The target was N-(5'-phosphoribosyl)anthranilate isomerase from Enterococcus, an enzyme of tryptophan biosynthesis. The site was a patch of loops, helices and strands, approached by a 116-residue nanobody. All structures and outcomes here were computed, and none has been checked by experiment.

Target sequence: MSKIKFCGIQPDSDLDYINQLAPDYIGMVFAPKSKRVVTFEEAKKISQTLKPEITRVGVFVDAPESLIAKLVNNQVIQVIQLHGAEDEATIRHYQQTLKIPVIKAFGIQTPDDVKKAIQSSADYLLFDYKVAGSGKTFDWRYIQEVKRNYFLAGGINSENLKDALSLNPYAIDLSSAIETNGRKDNQKMTTIINIMRG

Starting nanobody: QVQLQESGGGLVQPGGSLRLSCAASGDISSFAFLGWYRQSPGKQRELVATIKAAGSTLHVYSVKGRFTISRENAKNAWYLQMNSLKPEDTGVYYCHAFDRDLSNSWGQGTQVTVSS

A model of the two together, with the target as the first chain:
């Protein structure tokens, strides 16, 4: 049964409601250009408020090592998601020095993108549409034969969720599809939970 | 999945000490995080202390200087030494392990009661 990740959690998110829904993962974005970026102190408060059963994923785009290490060492995040151009040496570096799981995101547009991704040393893959934040999906036929554990992201919403689940991903990763006016929407999050757990 | 069992809880007077132990059914050397959480009546479970595979520890502010987390990989165990106990430390203490396969393991909990 696929796991659920709600990404882009911010200080104005309804954390009490998210606690009640109990997704498997939440994502906090530390990329400066993101609409959903959080500071260290904001992320610390979110992590302190959320139930410990919810795993905290830090989402980075070519971030400085000092930021990632600070977040891990302060127990603000438990998992590193590298969503930029980070190379294999960077992935292995974090695995060796911080000794926590690393997710590497890959933008998918062609079958060759998938072939590259499955060679990665990351603990988990994440498949996203090539243009991040577009709300579009890629052709999911490209990943039907993938045997690696992966998070499936990019354009997933309540209308296509059952098709995404049919691929048996490790996890479904949602961001904009569970928002209204840039804020996490309680009813949209509830709809996703009911489909995945009902 | 690794099974966890707490021991060492009990009733103690303010200012007293207890040592909690968590025994794991399997190898703990590769776990990313080992920890202790507690739950006071009417509240959600909260972090007390963690020790990472990389060796560093974190203790929350309310227990700094009084509690110490430690681990013994050879025995598949970790510990919480609790000194200078206060009534607000009363609660059910749970051991926790987070593995690189993204799994969370929890113990059943052990009661700690600090009674004046």
């Amino acid at each position: 049964m696929s796991k659920i990740k709600f990404c882009g959690i911010q200080p104005d998110s309804d954390l009490d409601y998210i606690n009640q829904l109990a997704p498997d993962y939440i994502g906090m974005v530390f990329a400066p250009k993101s609409k959903r970026v959080v500071t260290f102190e904001e992320a610390k408060k979110i992590s302190q408020t959320l139930k410990p059963e919810i795993t905290r994923v830090g989402v980075f785009v070519d971030a400085p090592e000092s930021l990632i290490a600070k977040l891990v060492n302060n127990q603000v995040i438990q998992v590193i998601q590298l969503h930029g151009a980070e190379d294999e040496a960077t992935i292995r570096h974090y695995q060796q020095t911080l000794k926590i799981p690393v997710i590497k995101a890959f933008g998918i547009q062609t079958p060759d993108d998938v072939k590259k991704a499955i060679q990665s040393s990351a603990d988990y893959l994440l498949f996203d549409y090539k243009v991040a934040g577009s709300g579009k999906t890629f052709d999911w036929r490209y990943i039907q034969e993938v045997k690696r554990n992966y998070f499936l992201a990019g354009g997933i919403n309540s209308e296509n969720l059952k098709d995404a689940l049919s691929l048996n991903p490790y996890a479904i990763d949602l961001s904009s599809a569970i928002e209204t006016n840039g804020r996490k929407d309680n009813q949209k999050m509830t709809t996703i939970i009911n489909i995945m757990r009902g | 999945q690794v099974q966890l069992q707490e021991s060492g809880g009990g009733l103690v007077q303010p200012g007293g000490s207890l040592r909690l132990s968590c025994a794991a059914s399997g190898d703990i050397s590769s776990f990313a995080f080992l920890g202790w959480y507690r739950q006071s009546p009417g509240k959600q479970r909260e972090l007390v202390a963690t020790i990472k595979a990389a060796g560093s520890t974190l203790h929350v502010y309310s227990v700094k200087g009084r509690f110490t987390i430690s681990r013994e990989n050879a025995k598949n165990a970790w510990y919480l030494q609790m000194n200078s106990l206060k009534p607000e430390d009363t609660g059910v203490y749970y051991c926790h392990a987070f593995d690189r396969d993204l799994s969370n393991s929890w113990g059943q909990g052990t009661q700690v009661t600090v009674s004046s």

Numbering runs sequentially along each chain and follows no antibody scheme. At the start, the binder's CDR3 lay across target strand residues including Y25, T55, V79 and Y124. CDR1 and CDR2 met the target around N73 to Q78, K99 and I100, while the framework reached T49, P52 and E53. Each mutant carried one swap in the binder and was compared with the parent sequence, meaning the best design up to that point.

With F98M in CDR3, the parent sequence was predicted to remain by far the better binder. The phenylalanine had rested against the target's T55, Q78, V79 and P101, whereas the mutant could not be placed reliably on the target. Methionine is also hydrophobic, so the site probably needed the broad, rigid shape of the ring.

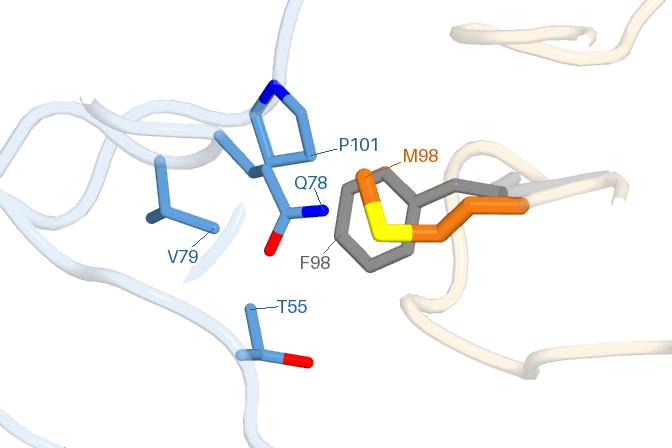
F98M beside target T55, Q78, V79 and P101, with the old side chain gray, the new one orange and target residues blue. Only one of the repeated predictions is pictured each time, with dashes for its possible hydrogen bonds; the description keeps to bonds found in a majority of the models.

When D101R was introduced in CDR3, the target was predicted to be held more tightly. Both residues hydrogen-bonded to the target's Y124 through their backbone, so the contacts did not explain the gain. Reversing the charge may have suited the surroundings. The swap entered the parent sequence.

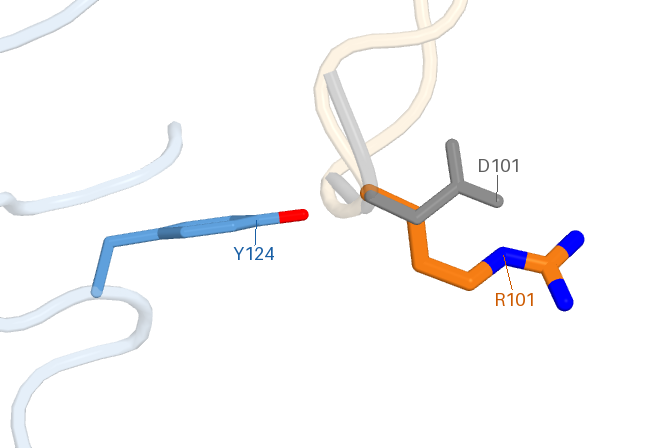
D101R with target Y124.

Taken alone, the L58P mutant was expected to bind far less tightly than the parent. The CDR2 leucine had touched the target's N74, but proline made no lasting contact. Binder A53 also lost target K99, and binder N104 lost its hydrogen bond to target T55. Proline restricts the backbone and lacks an amide hydrogen, so it may have distorted CDR2 and shifted the whole binder.

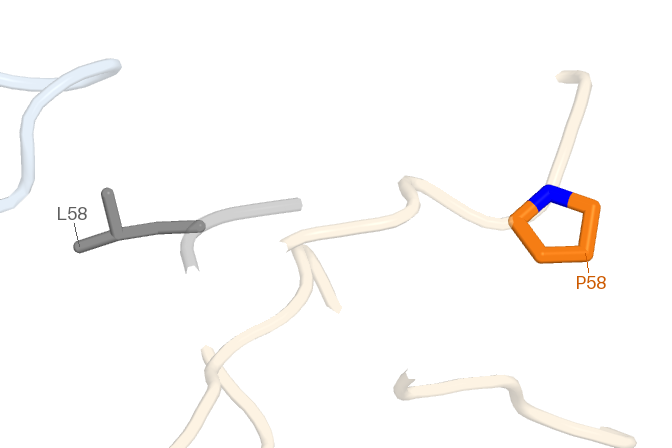
L58P, with the old binder laid onto the new pose and no target residue near enough to draw.

Once R100E was in the sequence, predicted affinity fell steeply. This CDR3 arginine had only grazed the target's Q95, K99, P101 and Y124, yet with glutamate no dependable arrangement of the complex emerged. Such light contacts did not account for the loss, though arginine's reach or charge may have mattered more than they suggested.

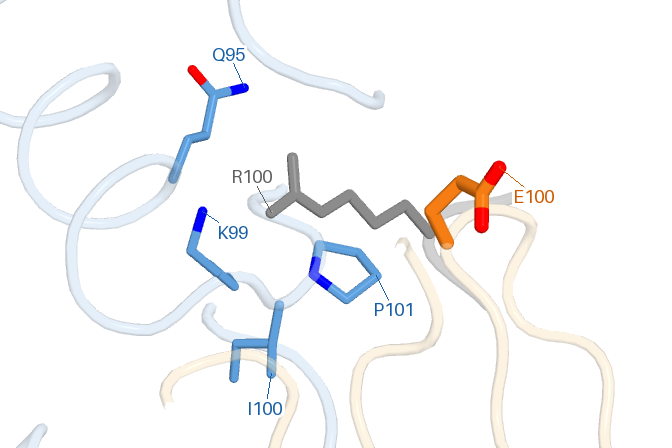
R100E near target Q95, K99, I100 and P101.

With F33M in CDR1, the parent was computed to be much the stronger binder. The ring had lain against the target's Q75, Q78 and I100, and with methionine the binder's placement became uncertain. A flat aromatic face can cover both glutamine side chains and a hydrophobic neighbour, something a flexible chain presumably did less well.

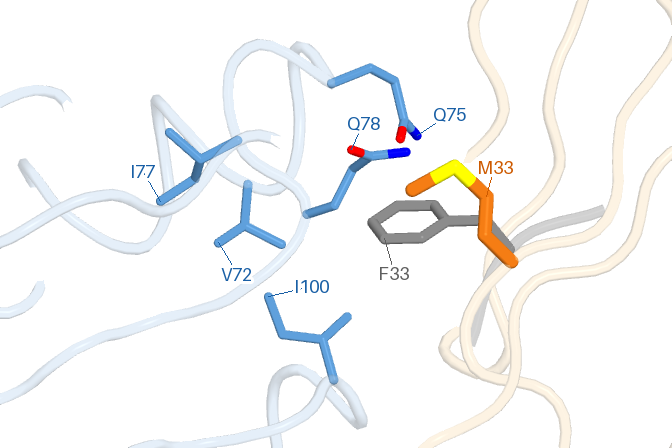
F33M among target V72, Q75, I77, Q78 and I100.

When A53D was introduced in CDR2, the modelled hold on the target weakened. Aspartate kept alanine's contact with the target's K99 and added a salt bridge to it, while binder K52 gained a hydrogen bond to the backbone of target L98. The loss was not evident from these contacts. Charged groups give up water to pair, so the new bonds may not have repaid their cost.

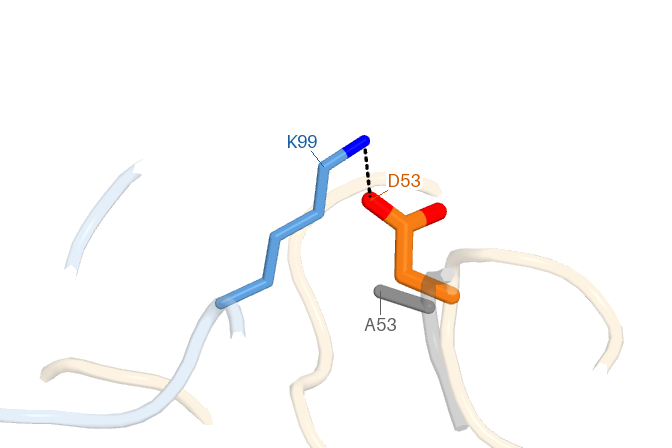
A53D with target K99.

On its own, the R100K mutant was predicted to bind less tightly than the parent. Lysine still brushed the target's K99, P101 and Y124, but no longer Q95. The drop was milder than with glutamate, suggesting that positive charge helped and that arginine's longer reach or flat guanidinium group added something more.

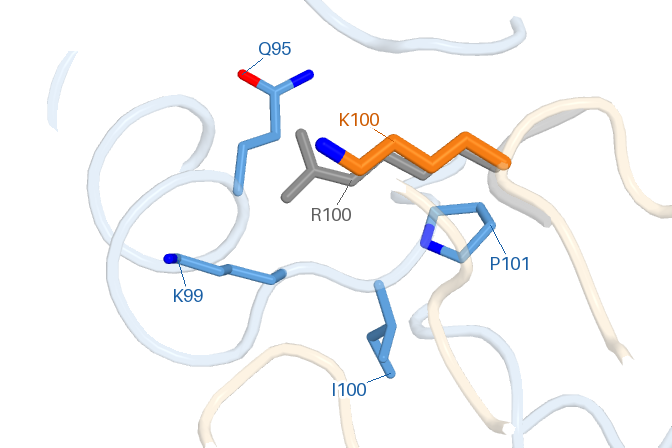
R100K near target Q95, K99, I100 and P101.

Once N104H was in CDR3, computed affinity was higher. Histidine preserved the hydrogen bond that asparagine had made to the target's T55. No new contact explained the improvement, although a ring may have filled the space better while still offering a polar atom. This swap joined D101R in the parent sequence.

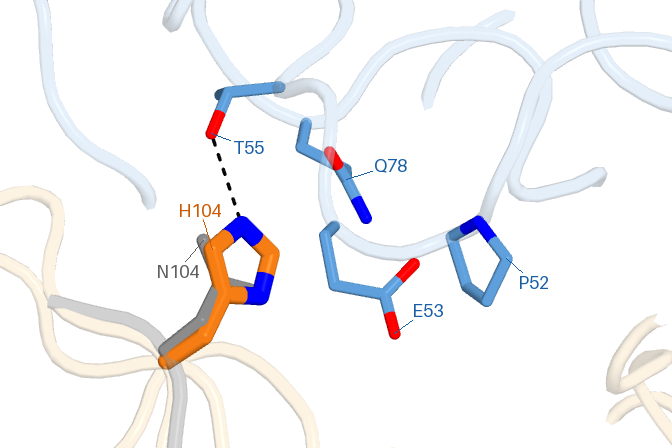
N104H with target P52, E53, T55 and Q78.

With L102K in CDR3, the parent was expected to be the better binder by a wide margin. Leucine had nestled among the target's Y25, V79, P101, Y124, F151 and Y170, and the lysine mutant found no convincing way to dock. Burying a charge among these aromatic and aliphatic side chains would probably have been very costly.

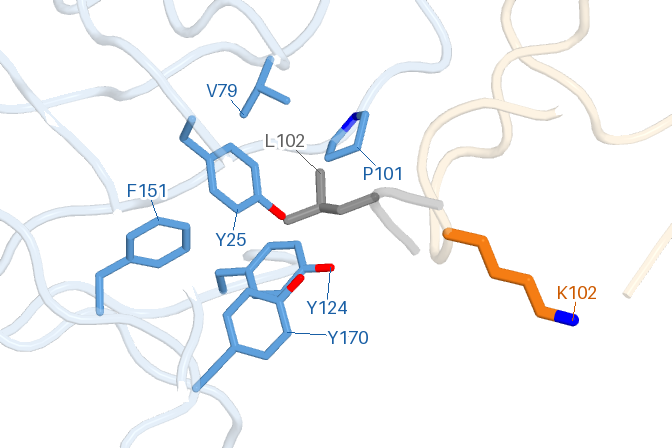
L102K among target Y25, V79, P101, Y124, F151 and Y170.

When K52L was introduced in CDR2, the predicted grip on the target tightened. Lysine's hydrogen bond to the target's N73 gave way to a nonpolar contact with V72. Nearby, binder S56 took over hydrogen bonding to N73, and binder A54 and L58 gained contacts with target L98 and Q75, respectively. An uncharged, hydrophobic side chain apparently let the loop settle closer. The swap was carried forward.

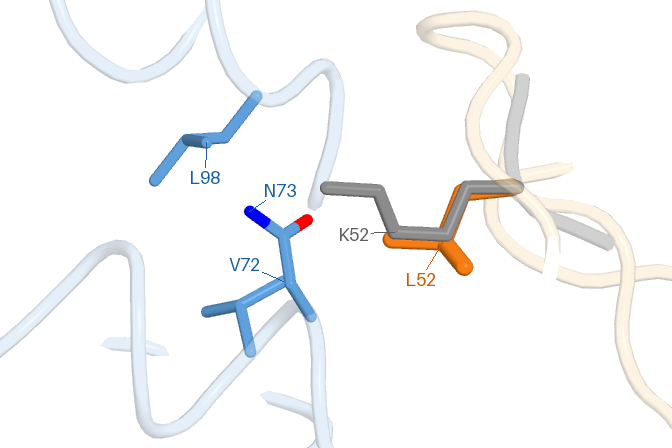
K52L with target V72, N73 and L98.

Tried on this new parent, the A53D mutant was predicted to bind about as tightly as the parent did. Aspartate touched the target's K99, as alanine had, this time without a salt bridge. Binder A54 gained contact with target K99 and binder R100 with target P101, while framework L47 lost target Q75. The cost of aspartate thus seemed to depend on its neighbours, but it helped in neither setting, and alanine stayed.

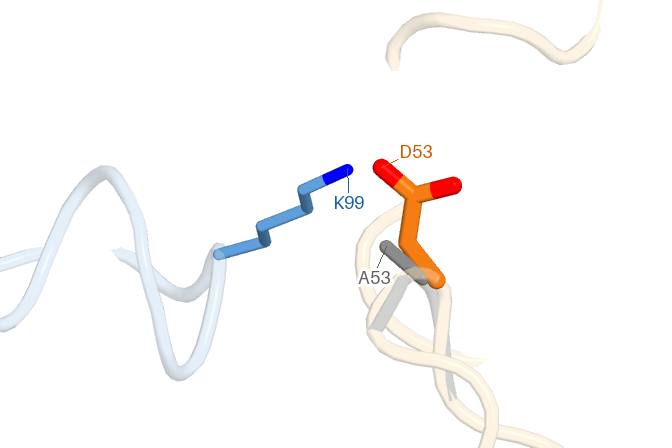
A53D beside target K99.

Once T50Y was in CDR2, modelled affinity was lower. Tyrosine touched the target's Q75 just as threonine had, but framework Q44 lost its hydrogen bond to the backbone of target T49, and framework R45 lost contact with target P52. The bulky ring may have tilted the nanobody, loosening another part of the interface.

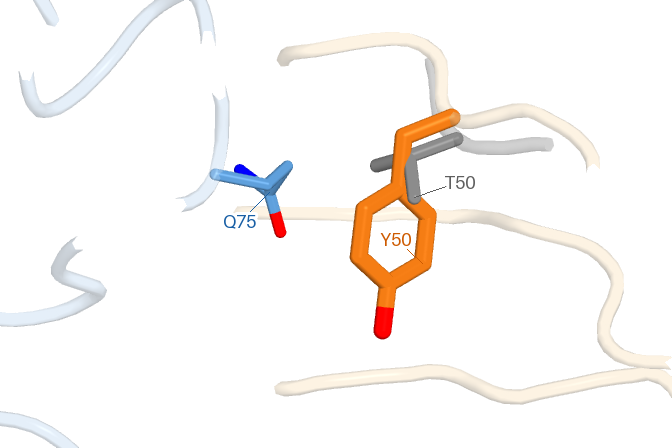
T50Y with target Q75.

With L58F, the parent was outperformed as a predicted binder. Phenylalanine lay against the target's N74 and Q75, as leucine had, and binder T50 regained a hydrogen bond to Q75 seen in the starting design. Set beside the proline result, this suggested that the position rewarded a broad side chain able to cover these amides without constraining the backbone. L58F became part of the parent sequence.

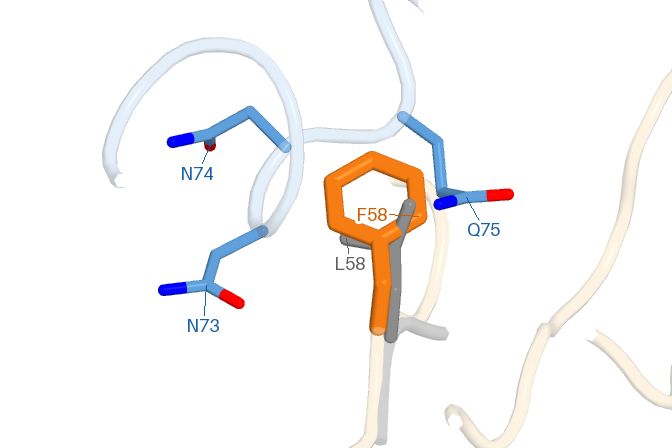
L58F with target N73, N74 and Q75.

When L102Y was introduced, the target was expected to be held more weakly. Tyrosine kept most of leucine's partners but lost the target's F151. Binder R101 also lost its backbone hydrogen bond to target Y124, and binder L52 its contact with target V72. The pocket seemed to tolerate a ring better than a charge, but tyrosine's size or hydroxyl probably prevented it from sitting as leucine did.

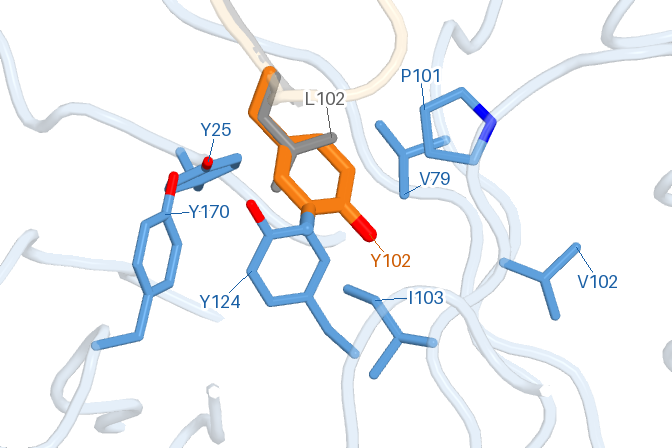
L102Y among target Y25, V79, P101, V102, I103, Y124 and Y170.

Taken alone, the L52H mutant was computed to bind less tightly than the parent. Histidine left the target's V72 for L98, touching that residue and hydrogen-bonding to its backbone. Meanwhile binder A54 lost target L98, and binder T50 lost its hydrogen bond to target Q75. With both lysine and histidine trailing leucine, nonpolar contact appeared to be worth more here than a hydrogen bond.

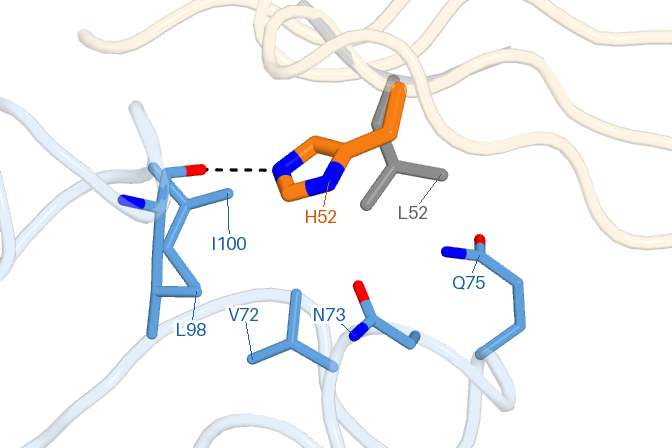
L52H with target V72, N73, Q75, L98 and I100.

Once F31L was in CDR1, predicted affinity was essentially unchanged. Neither side chain made a persistent contact with the target, which probably explained why this phenylalanine could be replaced when binder F33 could not. The parent sequence was retained.

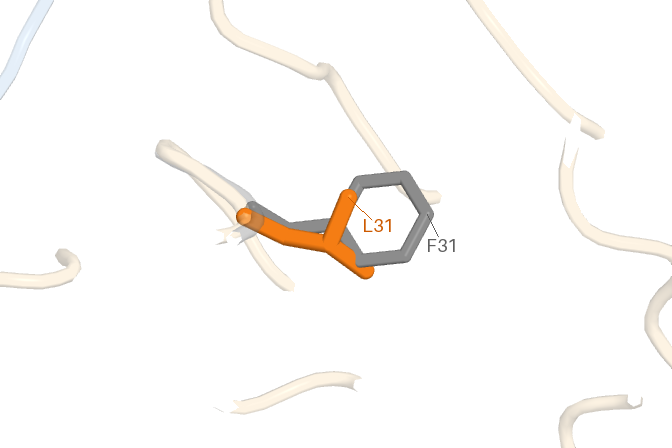
F31L, with no target residue close enough to draw.

With A32Y in CDR1, the parent was roughly matched as a modelled binder. Alanine had touched the target's I100, and tyrosine extended this to K99 and P101, while binder H104 gained target E53. However, binder F98 lost target Q78 and P101, and binder T50 lost its hydrogen bond to target Q75. Gains and losses seemingly cancelled, and the swap was not kept.

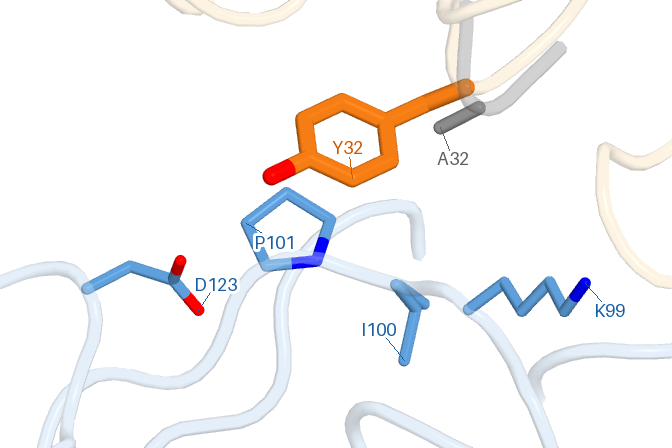
A32Y with target K99, I100, P101 and D123.

When A54T was introduced in CDR2, the target was predicted to be held about equally tightly. Threonine kept alanine's contact with the target's L98 and added K99, but binder L52 lost target V72. This again looked like an even trade, and alanine remained.

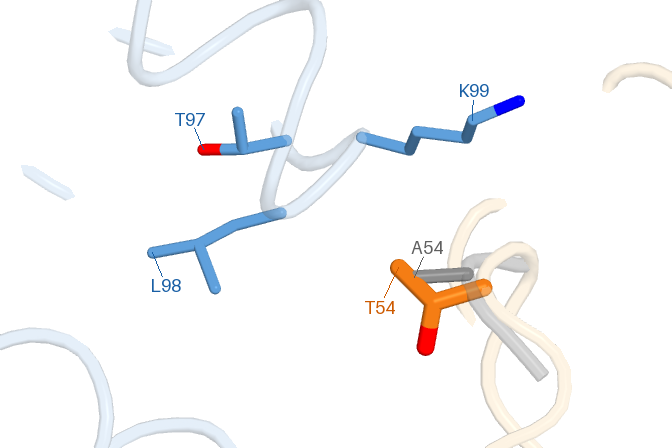
A54T with target T97, L98 and K99.

The best design overall was D101R+N104H+K52L+L58F. It was predicted to bind far better than the starting nanobody, with a confidently modelled interface.

Final nanobody: QVQLQESGGGLVQPGGSLRLSCAASGDISSFAFLGWYRQSPGKQRELVATILAAGSTFHVYSVKGRFTISRENAKNAWYLQMNSLKPEDTGVYYCHAFDRRLSHSWGQGTQVTVSS

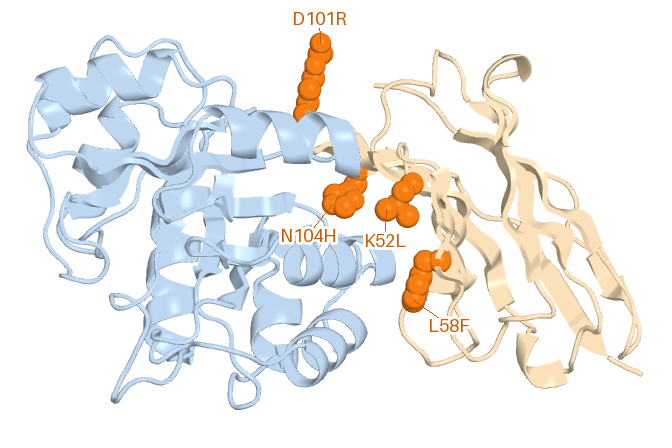
The whole final complex, with the target pale blue, the binder pale orange and side chains that differ from the start shown as orange spheres.

For this target, the predictions favored a hydrophobic core of binder residues: phenylalanine at 33 against target Q75, Q78 and I100, phenylalanine at 98 against target T55, Q78, V79 and P101, and leucine at 102 in the pocket lined by target Y25, Y124, F151 and Y170. In CDR2 they favored a small threonine at 50, a nonpolar leucine at 52 beside target V72, and an aromatic ring at 58 over target N74 and Q75. In CDR3 they preferred arginine at 100 and 101, for reasons the contacts left unclear, and histidine at 104, hydrogen-bonded to target T55. Framework contacts around target P52 and E53 were present in the final model, though those binder residues were never varied.

The predictions counted most heavily against methionine at binder position 33 or 98, proline at 58, glutamate at 100 and lysine at 102. They also disfavored tyrosine at 50 or 102, lysine at 100 and the polar residues tried at 52. Positions 31, 32 and 54 accepted their swaps without benefit, and aspartate at 53 was neutral at best. An added contact or salt bridge was not enough to improve predicted binding, so each swap was best judged by what happened across the whole interface.